# Editing a minibinder against a Marinilabiliaceae peroxiredoxin

The target was a thioredoxin-dependent peroxiredoxin from Marinilabiliaceae, a member of a family of enzymes that reduce peroxides.

Target sequence, which may be one domain of the protein: MKLKEKQFAPDFTATDIYGNTFRLSDLRGKKIVLGFYRNVACPFCNRRVHQLMLNSVKLKNSNAAIVFLFESSNEKLKKSTFHKGISPWPLIGDPEQEVYKKYGVGTSVMKMMRTFVSANPMKAMKEAKENGYDTEKDEDASMAMIPADFFINENFMIERAHYGKHMDDHVPLEDLLAFAEAK

The site lay on a helical stretch of the target from Val109 to Ala128, rich in methionine and bordered by loops that included Asn39, Ala41, Asp134, Lys137 and Met143.

Starting sequence of the 92-residue minibinder: DDDDDDEYRYWIPDQTLPAARLFLEQLLRAVEDGDDDDDDEELLAEAIRYYREIVDAFIDYVRNGGGDPDLEAFFRAVKKFAVVALRLAERQ

Co-folded model of the target and the binder:
């Protein structure tokens, strides 16, 4: 049930890591970058988060809303000093994968295997350690969750639906920045 | 009493690392599920051989305290396994 471009984004309500109610449709009128991430321990996901943090001035100037969903629980996300640095962008744990299912985001063992052919897990782990976003354990997390990214325009319509082909396949950073900064 | 099973589980990583164990089990299941014809016994045997290399490298990694050379060997073995697994899936 993958979503298509030019459809309305599915709305959802969730609780963020600080206990606040989050509703996606409250962001209507803004550009929204909605990211579906793996668990807190994933070096690929943490590299992407780090990249977005390094571009925070550009993203704040764009007035785009950046929203982070993780399959790790809010409790595990709150323990992570690195992930708390996402503030003030919304950070939401969805361990039951309820929002993931609405967006057709899920696990794939074949895409997990493709990660080891098309990406470099060892390099990603070394980079995570060197840059201070090395992993914290999440033994309850799915092993085969594949990331996805959605660009939702000011009219609450999906402009880009990026379903990863493997675990290191988030939408290109330059495309995200171009979307956020347009107009 | 639960300790009595540790020798029996040498082919599966230590229970203290259940995420790694689950990962290895999912790899093996993907190869078994991708082989519908039974004619791919050579590729399946190759995949099982590389799976054994992954287990051996992981055991060394745990025993040696998580050193980079053992982790490199682990990921190298996983890559070999993944190449064969993807070939099996493509032949379907």
């Amino acid at each position: 049930m993958k979503l298509k471009e030019k459809q309305f984004a599915p709305d959802f309500t969730a609780t963020d890591i600080y206990g606040n109610t989050f509703r996606l449709s409250d962001l209507r009128g803004k550009k929204i970058v909605l990211g579906f991430y793996r668990n807190v321990a994933c070096p690929f996901c943490n590299r992407r988060v780090h990249q977005l943090m390094l571009n925070s001035v550009k993203l704040k100037n764009s007035n785009a809303a950046i929203v982070f969903l993780f399959e790790s629980s809010n409790e595990k996300l709150k323990k992570s000093t690195f992930h708390k640095g996402i503030s003030p962008w919304p950070l939401i744990g969805d361990p039951e994968q309820e929002v993931y299912k609405k967006y057709g985001v899920g696990t794939s063992v074949m895409k997990m295997m493709r990660t080891f052919v098309s990406a470099n897990p060892m390099k990603a782990m070394k980079e995570a350690k060197e840059n201070g976003y090395d992993t914290e354990k999440d033994e309850d997390a799915s092993m085969a969750m594949i990331p996805a990214d959605f660009f939702i325009n000011e009219n609450f319509m999906i402009e880009r639906a990026h379903y990863g082909k493997h675990m290191d396949d988030h939408v290109p950073l330059e495309d995200l920045l171009a979307f956020a900064e347009a107009k | 009493d639960d300790d009595d099973d540790d020798e029996y589980r040498y082919w599966i990583p230590d229970q203290t690392l259940p995420a790694a164990r689950l990962f290895l089990e999912q790899l093996l299941r993907a190869v078994e599920d991708g082989d519908d014809d039974d004619d791919d016994e050579e590729l399946l045997a190759e995949a099982i051989r590389y799976y054994r290399e992954i287990v051996d490298a992981f055991i060394d990694y745990v025993r040696n305290g998580g050193g980079d050379p053992d982790l490199e060997a682990f990921f190298r073995a996983v890559k070999k396994f993944a190449v064969v697994a993807l070939r099996l899936a493509e032949r379907q």

Every structure here, and every gain, loss or lack of change in binding, was estimated by computation rather than measured. Each variant was made from the best design so far, called the parent, and compared with it. The first parent was the starting design, which could not be placed reliably on the target.

## Gln26Ile and Asp68Glu

The first variant combined Gln26Ile in the binder's first helix with Asp68Glu in its third. Without a reliable pose, neither original residue had identifiable partners. Once both edits were made, the binder was predicted to grip the target more loosely than the parent did.

Its placement remained uncertain, so contacts could not explain the decline. Neither edit was kept.

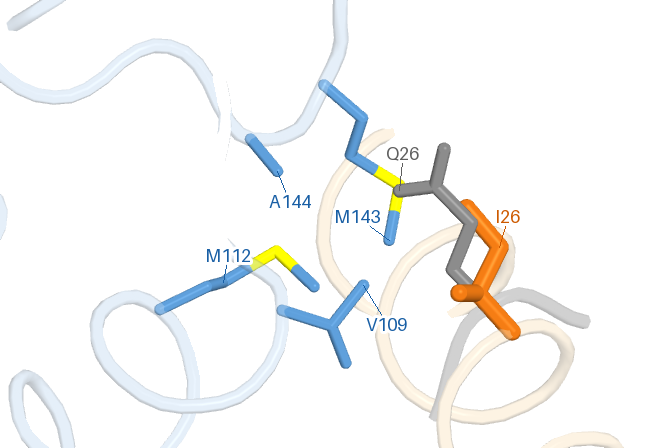
Gln26Ile is shown with target Val109, Met112, Met143 and Ala144, with the old side chain in gray, the new one in orange and target residues in blue. These views use one predicted model apiece and draw its polar contacts as dashes; the text goes by what most predictions agree on, which may be fewer bonds.

## Ala19Ile

Ala19Ile replaced a methyl group in the binder's first helix with a larger, branched hydrocarbon. The alanine's contacts were unknown in the unplaced parent. With this edit in place, the binder far outperformed the parent in predicted binding.

A defined pose emerged, with Ile19 nestled against target Val109, Met112, Met113 and Met143. Flexible methionines mold well around branched side chains, and isoleucine probably supplied an anchor where alanine was too short. This variant became the parent.

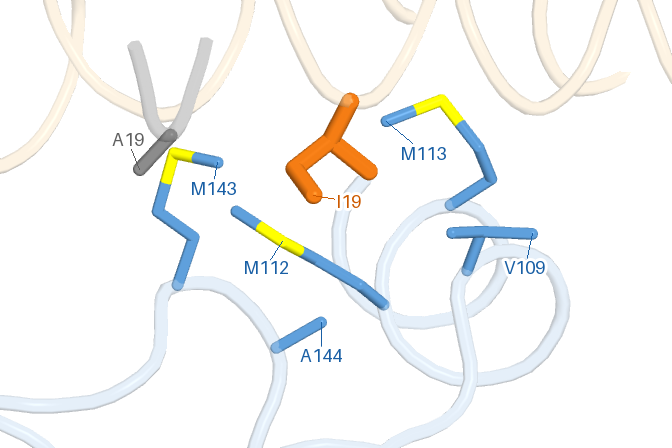
Ala19Ile is shown with target Val109, Met112, Met113 and Met143, with the old binder laid onto the new pose.

## Leu22Lys

Leu22Lys put a positive charge one helical turn from binder Ile19, where the leucine had only grazed target Val109. The prediction was for greatly reduced binding.

Lys22 found no lasting partner. Binder Ile19 also lost its contact with target Val109, and binder Ala20 lost target Met113. A charge is costly to shield from water, so lysine may have unsettled the neighboring hydrophobic cluster. Leucine stayed.

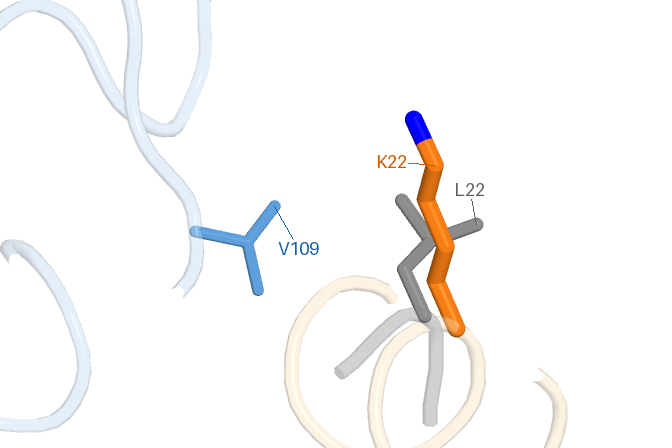
Leu22Lys is shown with target Val109.

## Leu86Phe

Leu86Phe introduced an aromatic ring into the binder's third helix, where leucine had rested against target Met110 and Arg114. Compared with the parent, the variant was predicted to have much lower affinity.

The binder could no longer be placed with confidence. The rigid ring may have been too bulky for the space, although there were no reliable contacts to confirm this. The edit was dropped.

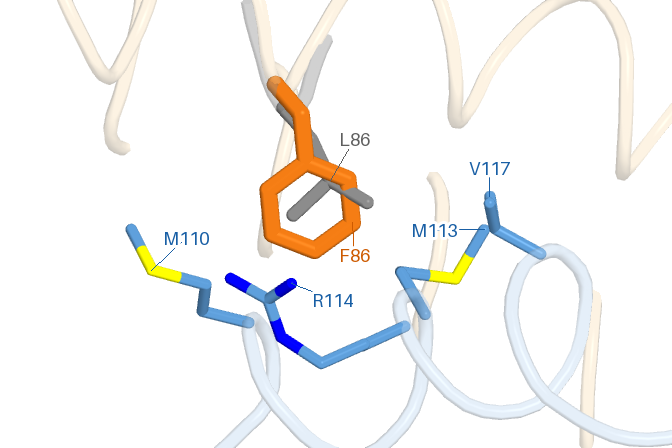
Leu86Phe is shown with target Met110, Met113, Arg114 and Val117.

## Ala20Pro and Phe23Leu

Ala20Pro and Phe23Leu both altered the binder's first helix. Ala20 had touched target Met113, while Phe23 had spanned target Val109, Met110 and Met113. The computed outcome was a loss of binding.

Pro20 still touched Met113, but Leu23 reached only Val109 and Met113. Binder Leu86 picked up target Met113, and binder Ala89 picked up Met110. Proline lacks the backbone hydrogen that helices use for bonding, and leucine covers less surface than phenylalanine, so either edit could have been responsible. Both were discarded.

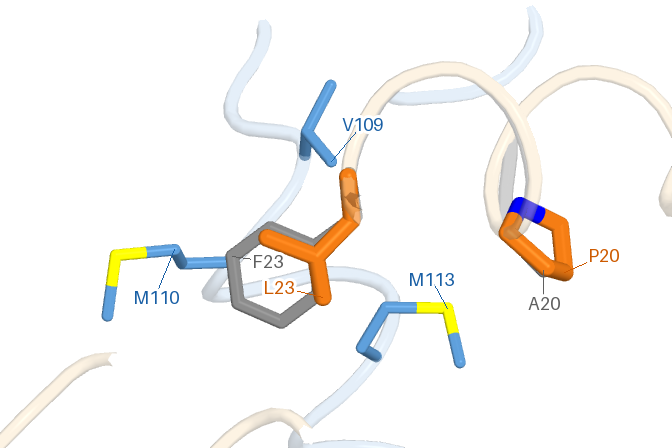
Phe23Leu and Ala20Pro are shown with target Val109, Met110 and Met113.

## Asp68Gln and Phe75Trp

Asp68Gln and Phe75Trp came together in the binder's third helix. Asp68 had brushed target Met122, whereas Phe75 had sat among target Phe116, Pro121, Met122 and Met125. The predicted verdict was a severely impaired binder.

Gln68 kept the faint contact with Met122, while Trp75 lost Met125 and retained the others. Elsewhere, binder Tyr8 gained target Asp134, and target Met113 gained binder Leu86 but lost binder Ala20. The larger ring may have shifted the interface, though its effect could not be separated from that of Asp68Gln. The parent was retained.

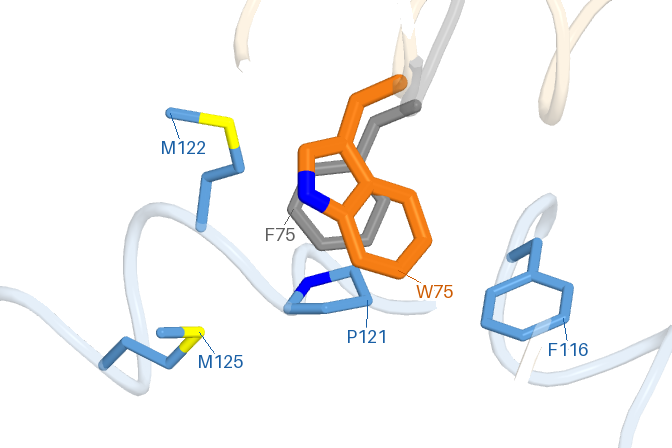
Phe75Trp is shown with target Phe116, Pro121, Met122 and Met125.

## Tyr8Trp

Tyr8Trp enlarged an aromatic residue early in the binder's first helix, where tyrosine had leaned on target Met125. Once this edit was made, the binder was expected to hold the target more tightly than the parent did.

Trp8 kept Met125, reached target Pro43, Ala128 and Asp134, and formed a hydrogen bond to the backbone of target Ala41. Binder Asp68 also settled against target Met122. The broad indole ring, with its hydrogen-bond donor, seemed well suited to bridging the target's helical stretch and nearby loops. Tyr8Trp joined Ala19Ile in the parent.

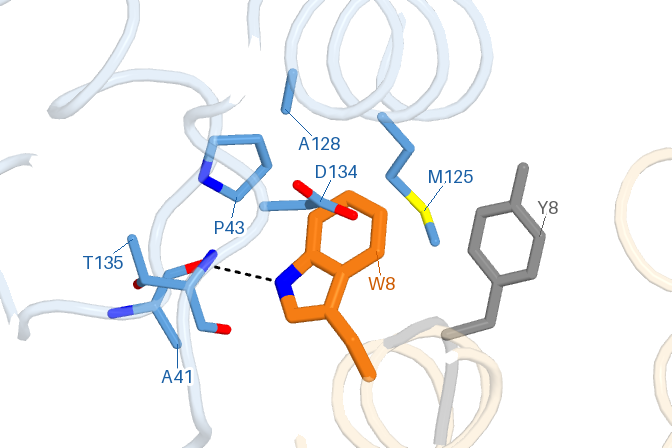
Tyr8Trp is shown with target Ala41, Pro43, Met125, Ala128 and Asp134, with the old binder laid onto the new pose.

## Glu90Asp

Glu90Asp shortened an acidic side chain near the end of the binder's third helix, one that had no persistent contact with the target. With it in place, the binder roughly matched the parent in modelled binding.

Asp90 was just as unengaged, and preserving the charge outside the interface probably left little to change. The edit was not carried forward.

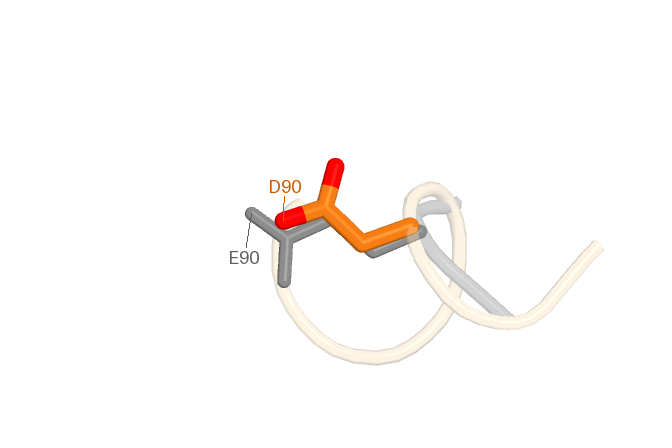
Glu90Asp is shown, with no target residue close enough to be drawn.

## Arg9Ser and Trp11Tyr

Arg9Ser and Trp11Tyr shrank two side chains in the binder's first helix. Arg9 had skimmed target Met125, and Trp11 had lain against target Ala41 and Lys137. The prediction called for sharply reduced binding.

Ser9 still skimmed Met125, while Tyr11 held only Lys137. Binder Pro18 lost target Met143, and binder Leu71 lost target Met125. These distant losses suggested a change in how the binder sat, but this variant alone could not assign it to either edit. The pair was set aside.

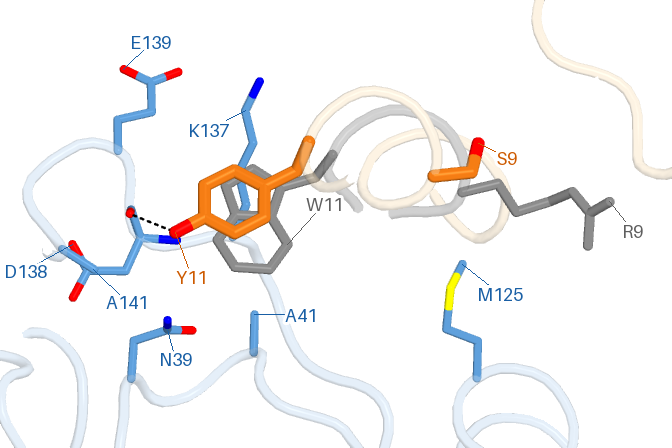
Trp11Tyr and Arg9Ser are shown with target residues including Ala41, Met125 and Lys137.

## Trp11Tyr

Trp11Tyr was then made alone, replacing the binder ring that touched target Ala41 and Lys137. Relative to the parent, it was predicted to reduce affinity.

Tyr11 kept both partners, added target Asp138 and formed a hydrogen bond to its backbone. Binder Trp8 gained contact with target Lys129 and a hydrogen bond to target Asp134. These additions did not explain the decline, a reminder that more contacts need not mean better predicted binding. The steeper fall of the previous variant suggested that Arg9Ser had done further harm there. Tryptophan stayed.

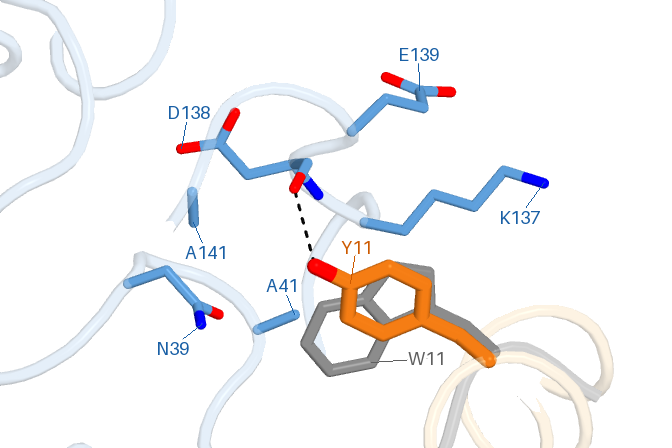
Trp11Tyr is shown with target residues including Ala41, Lys137 and Asp138.

## Pro69Gly

Pro69Gly exchanged a rigid residue for a flexible one early in the binder's third helix. The proline had no regular partner on the target. The modelled outcome was no real change in binding.

Gly69 had no partner either, and the interface apparently depended little on stiffness here. The parent remained as it was.

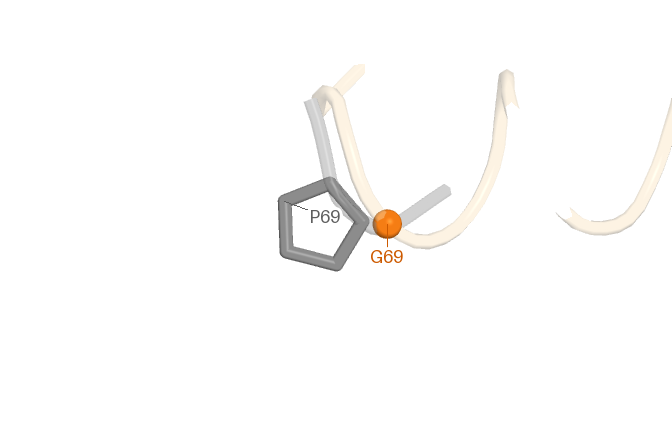
Pro69Gly is shown, with no target residue near enough to appear.

## Asp5Tyr

Asp5Tyr replaced an acid with an aromatic ring near the start of the binder's first helix, where aspartate had made no sustained target contact. The computed verdict was an impaired binder.

Tyr5 lay against target Lys129, a new contact that did not account for the result. One possibility was that the lost negative charge had stabilized the beginning of the helix. The edit was not kept.

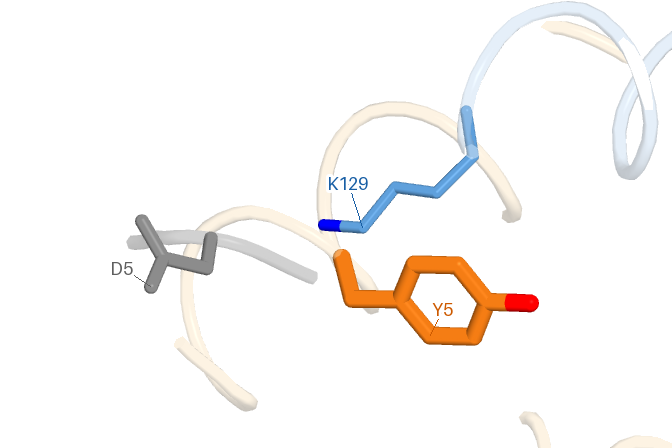
Asp5Tyr is shown with target Lys129, with the old binder laid onto the new pose.

## Trp11Tyr and Asp68Glu

This variant paired Trp11Tyr with Asp68Glu. In the parent, Trp11 touched target Ala41 and Lys137, and Asp68 touched target Met122. Once both edits were made, the binder was predicted to grip about as tightly as the parent did.

Tyr11 now formed a hydrogen bond to target Arg38 and lay against target Asn39, Ala41, Cys42 and Pro43. Glu68 kept Met122 and reached target Lys126, forming a salt bridge, while binder Trp8 lost target Asp134. Since Trp11Tyr alone had been unfavorable in the same parent, the longer acid probably offset its cost, perhaps through that salt bridge. Neither edit was adopted.

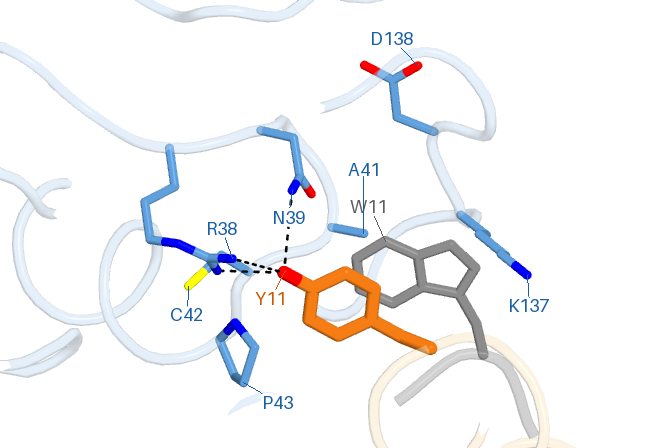
Trp11Tyr is shown with target residues including Arg38, Asn39, Ala41, Cys42 and Pro43.

## Trp11Thr

Trp11Thr put a small polar side chain in place of the binder ring that met target Ala41 and Lys137. With this edit, the binder fell far short of the parent in predicted binding.

Thr11 made no lasting contact. Binder Leu71 lost target Met125, although binder Leu86 gained target Met113. Threonine was probably too short to reach the loops, consistent with the milder penalty for tyrosine alone. Trp11 was again retained.

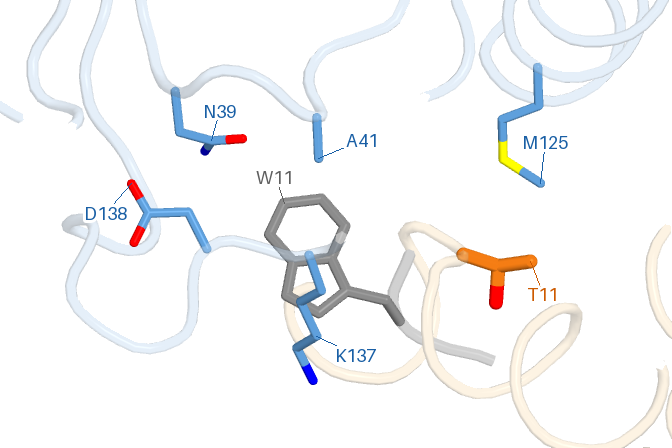
Trp11Thr is shown with target Asn39, Ala41, Met125, Lys137 and Asp138.

## Pro13Ala and Glu41Gln

Pro13Ala in the binder's first helix was combined with Glu41Gln in its second. Neither original residue had consistently touched the target. Compared with the parent, the pair was predicted to enhance affinity.

Neither new residue engaged the target, but binder Arg9 settled onto target Met125, while binder Asp68 lost target Met122. Direct contacts offered little explanation. Removing proline may have steadied the helix carrying Trp8, Trp11 and Ile19, but neither edit was tested alone. Both were carried forward.

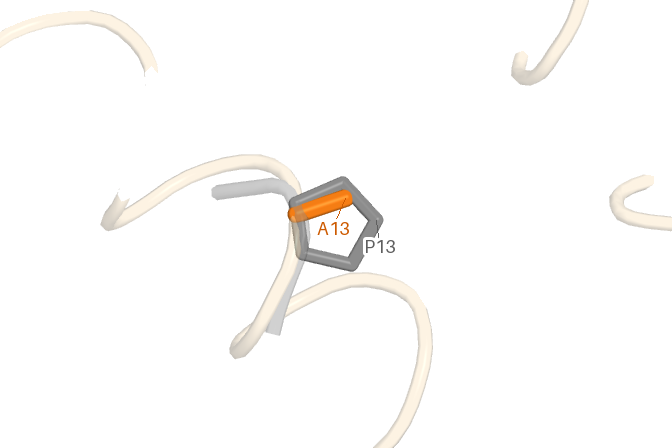
Pro13Ala is shown, with no target residue close enough to be drawn.

## The design with Tyr8Trp, Pro13Ala, Ala19Ile and Glu41Gln

This last variant was the best overall, with a confidently modelled interface and far better predicted binding than the starting design.

Final sequence: DDDDDDEWRYWIADQTLPIARLFLEQLLRAVEDGDDDDDDQELLAEAIRYYREIVDAFIDYVRNGGGDPDLEAFFRAVKKFAVVALRLAERQ

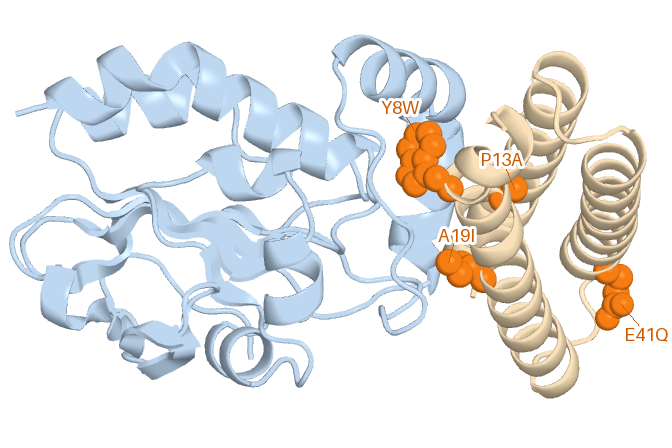
The whole final complex is shown with the target in pale blue, the binder in pale orange and the side chains from Tyr8Trp, Pro13Ala, Ala19Ile and Glu41Gln as orange spheres.

## What this target wanted from a binder

The predictions favored a closely fitted hydrophobic face formed by the binder's first and third helices. Position 19 benefited from a branched aliphatic side chain against target Met112, Met113 and Met143, with binder Leu22 and Phe23 alongside. Binder Phe75 covered the patch around target Phe116 and Met122, and binder Leu86 met target Met110 and Arg114.

Toward the target's loops, the predictions favored tryptophan at binder positions 8 and 11. Complementary charges accompanied this face in the final model, where binder Glu7 and Glu72 formed salt bridges with target Lys137 and Lys126, respectively, although neither position was edited.

The predictions argued against lysine at binder position 22, phenylalanine at 86, tyrosine at 5 and a smaller side chain at 11. Paired edits suggested, less certainly, keeping Arg9, Phe23 and Phe75 and avoiding proline at positions 13 and 20. Extra bulk was favored at positions 8 and 19, where it apparently filled available space, but was no general route to tighter predicted binding.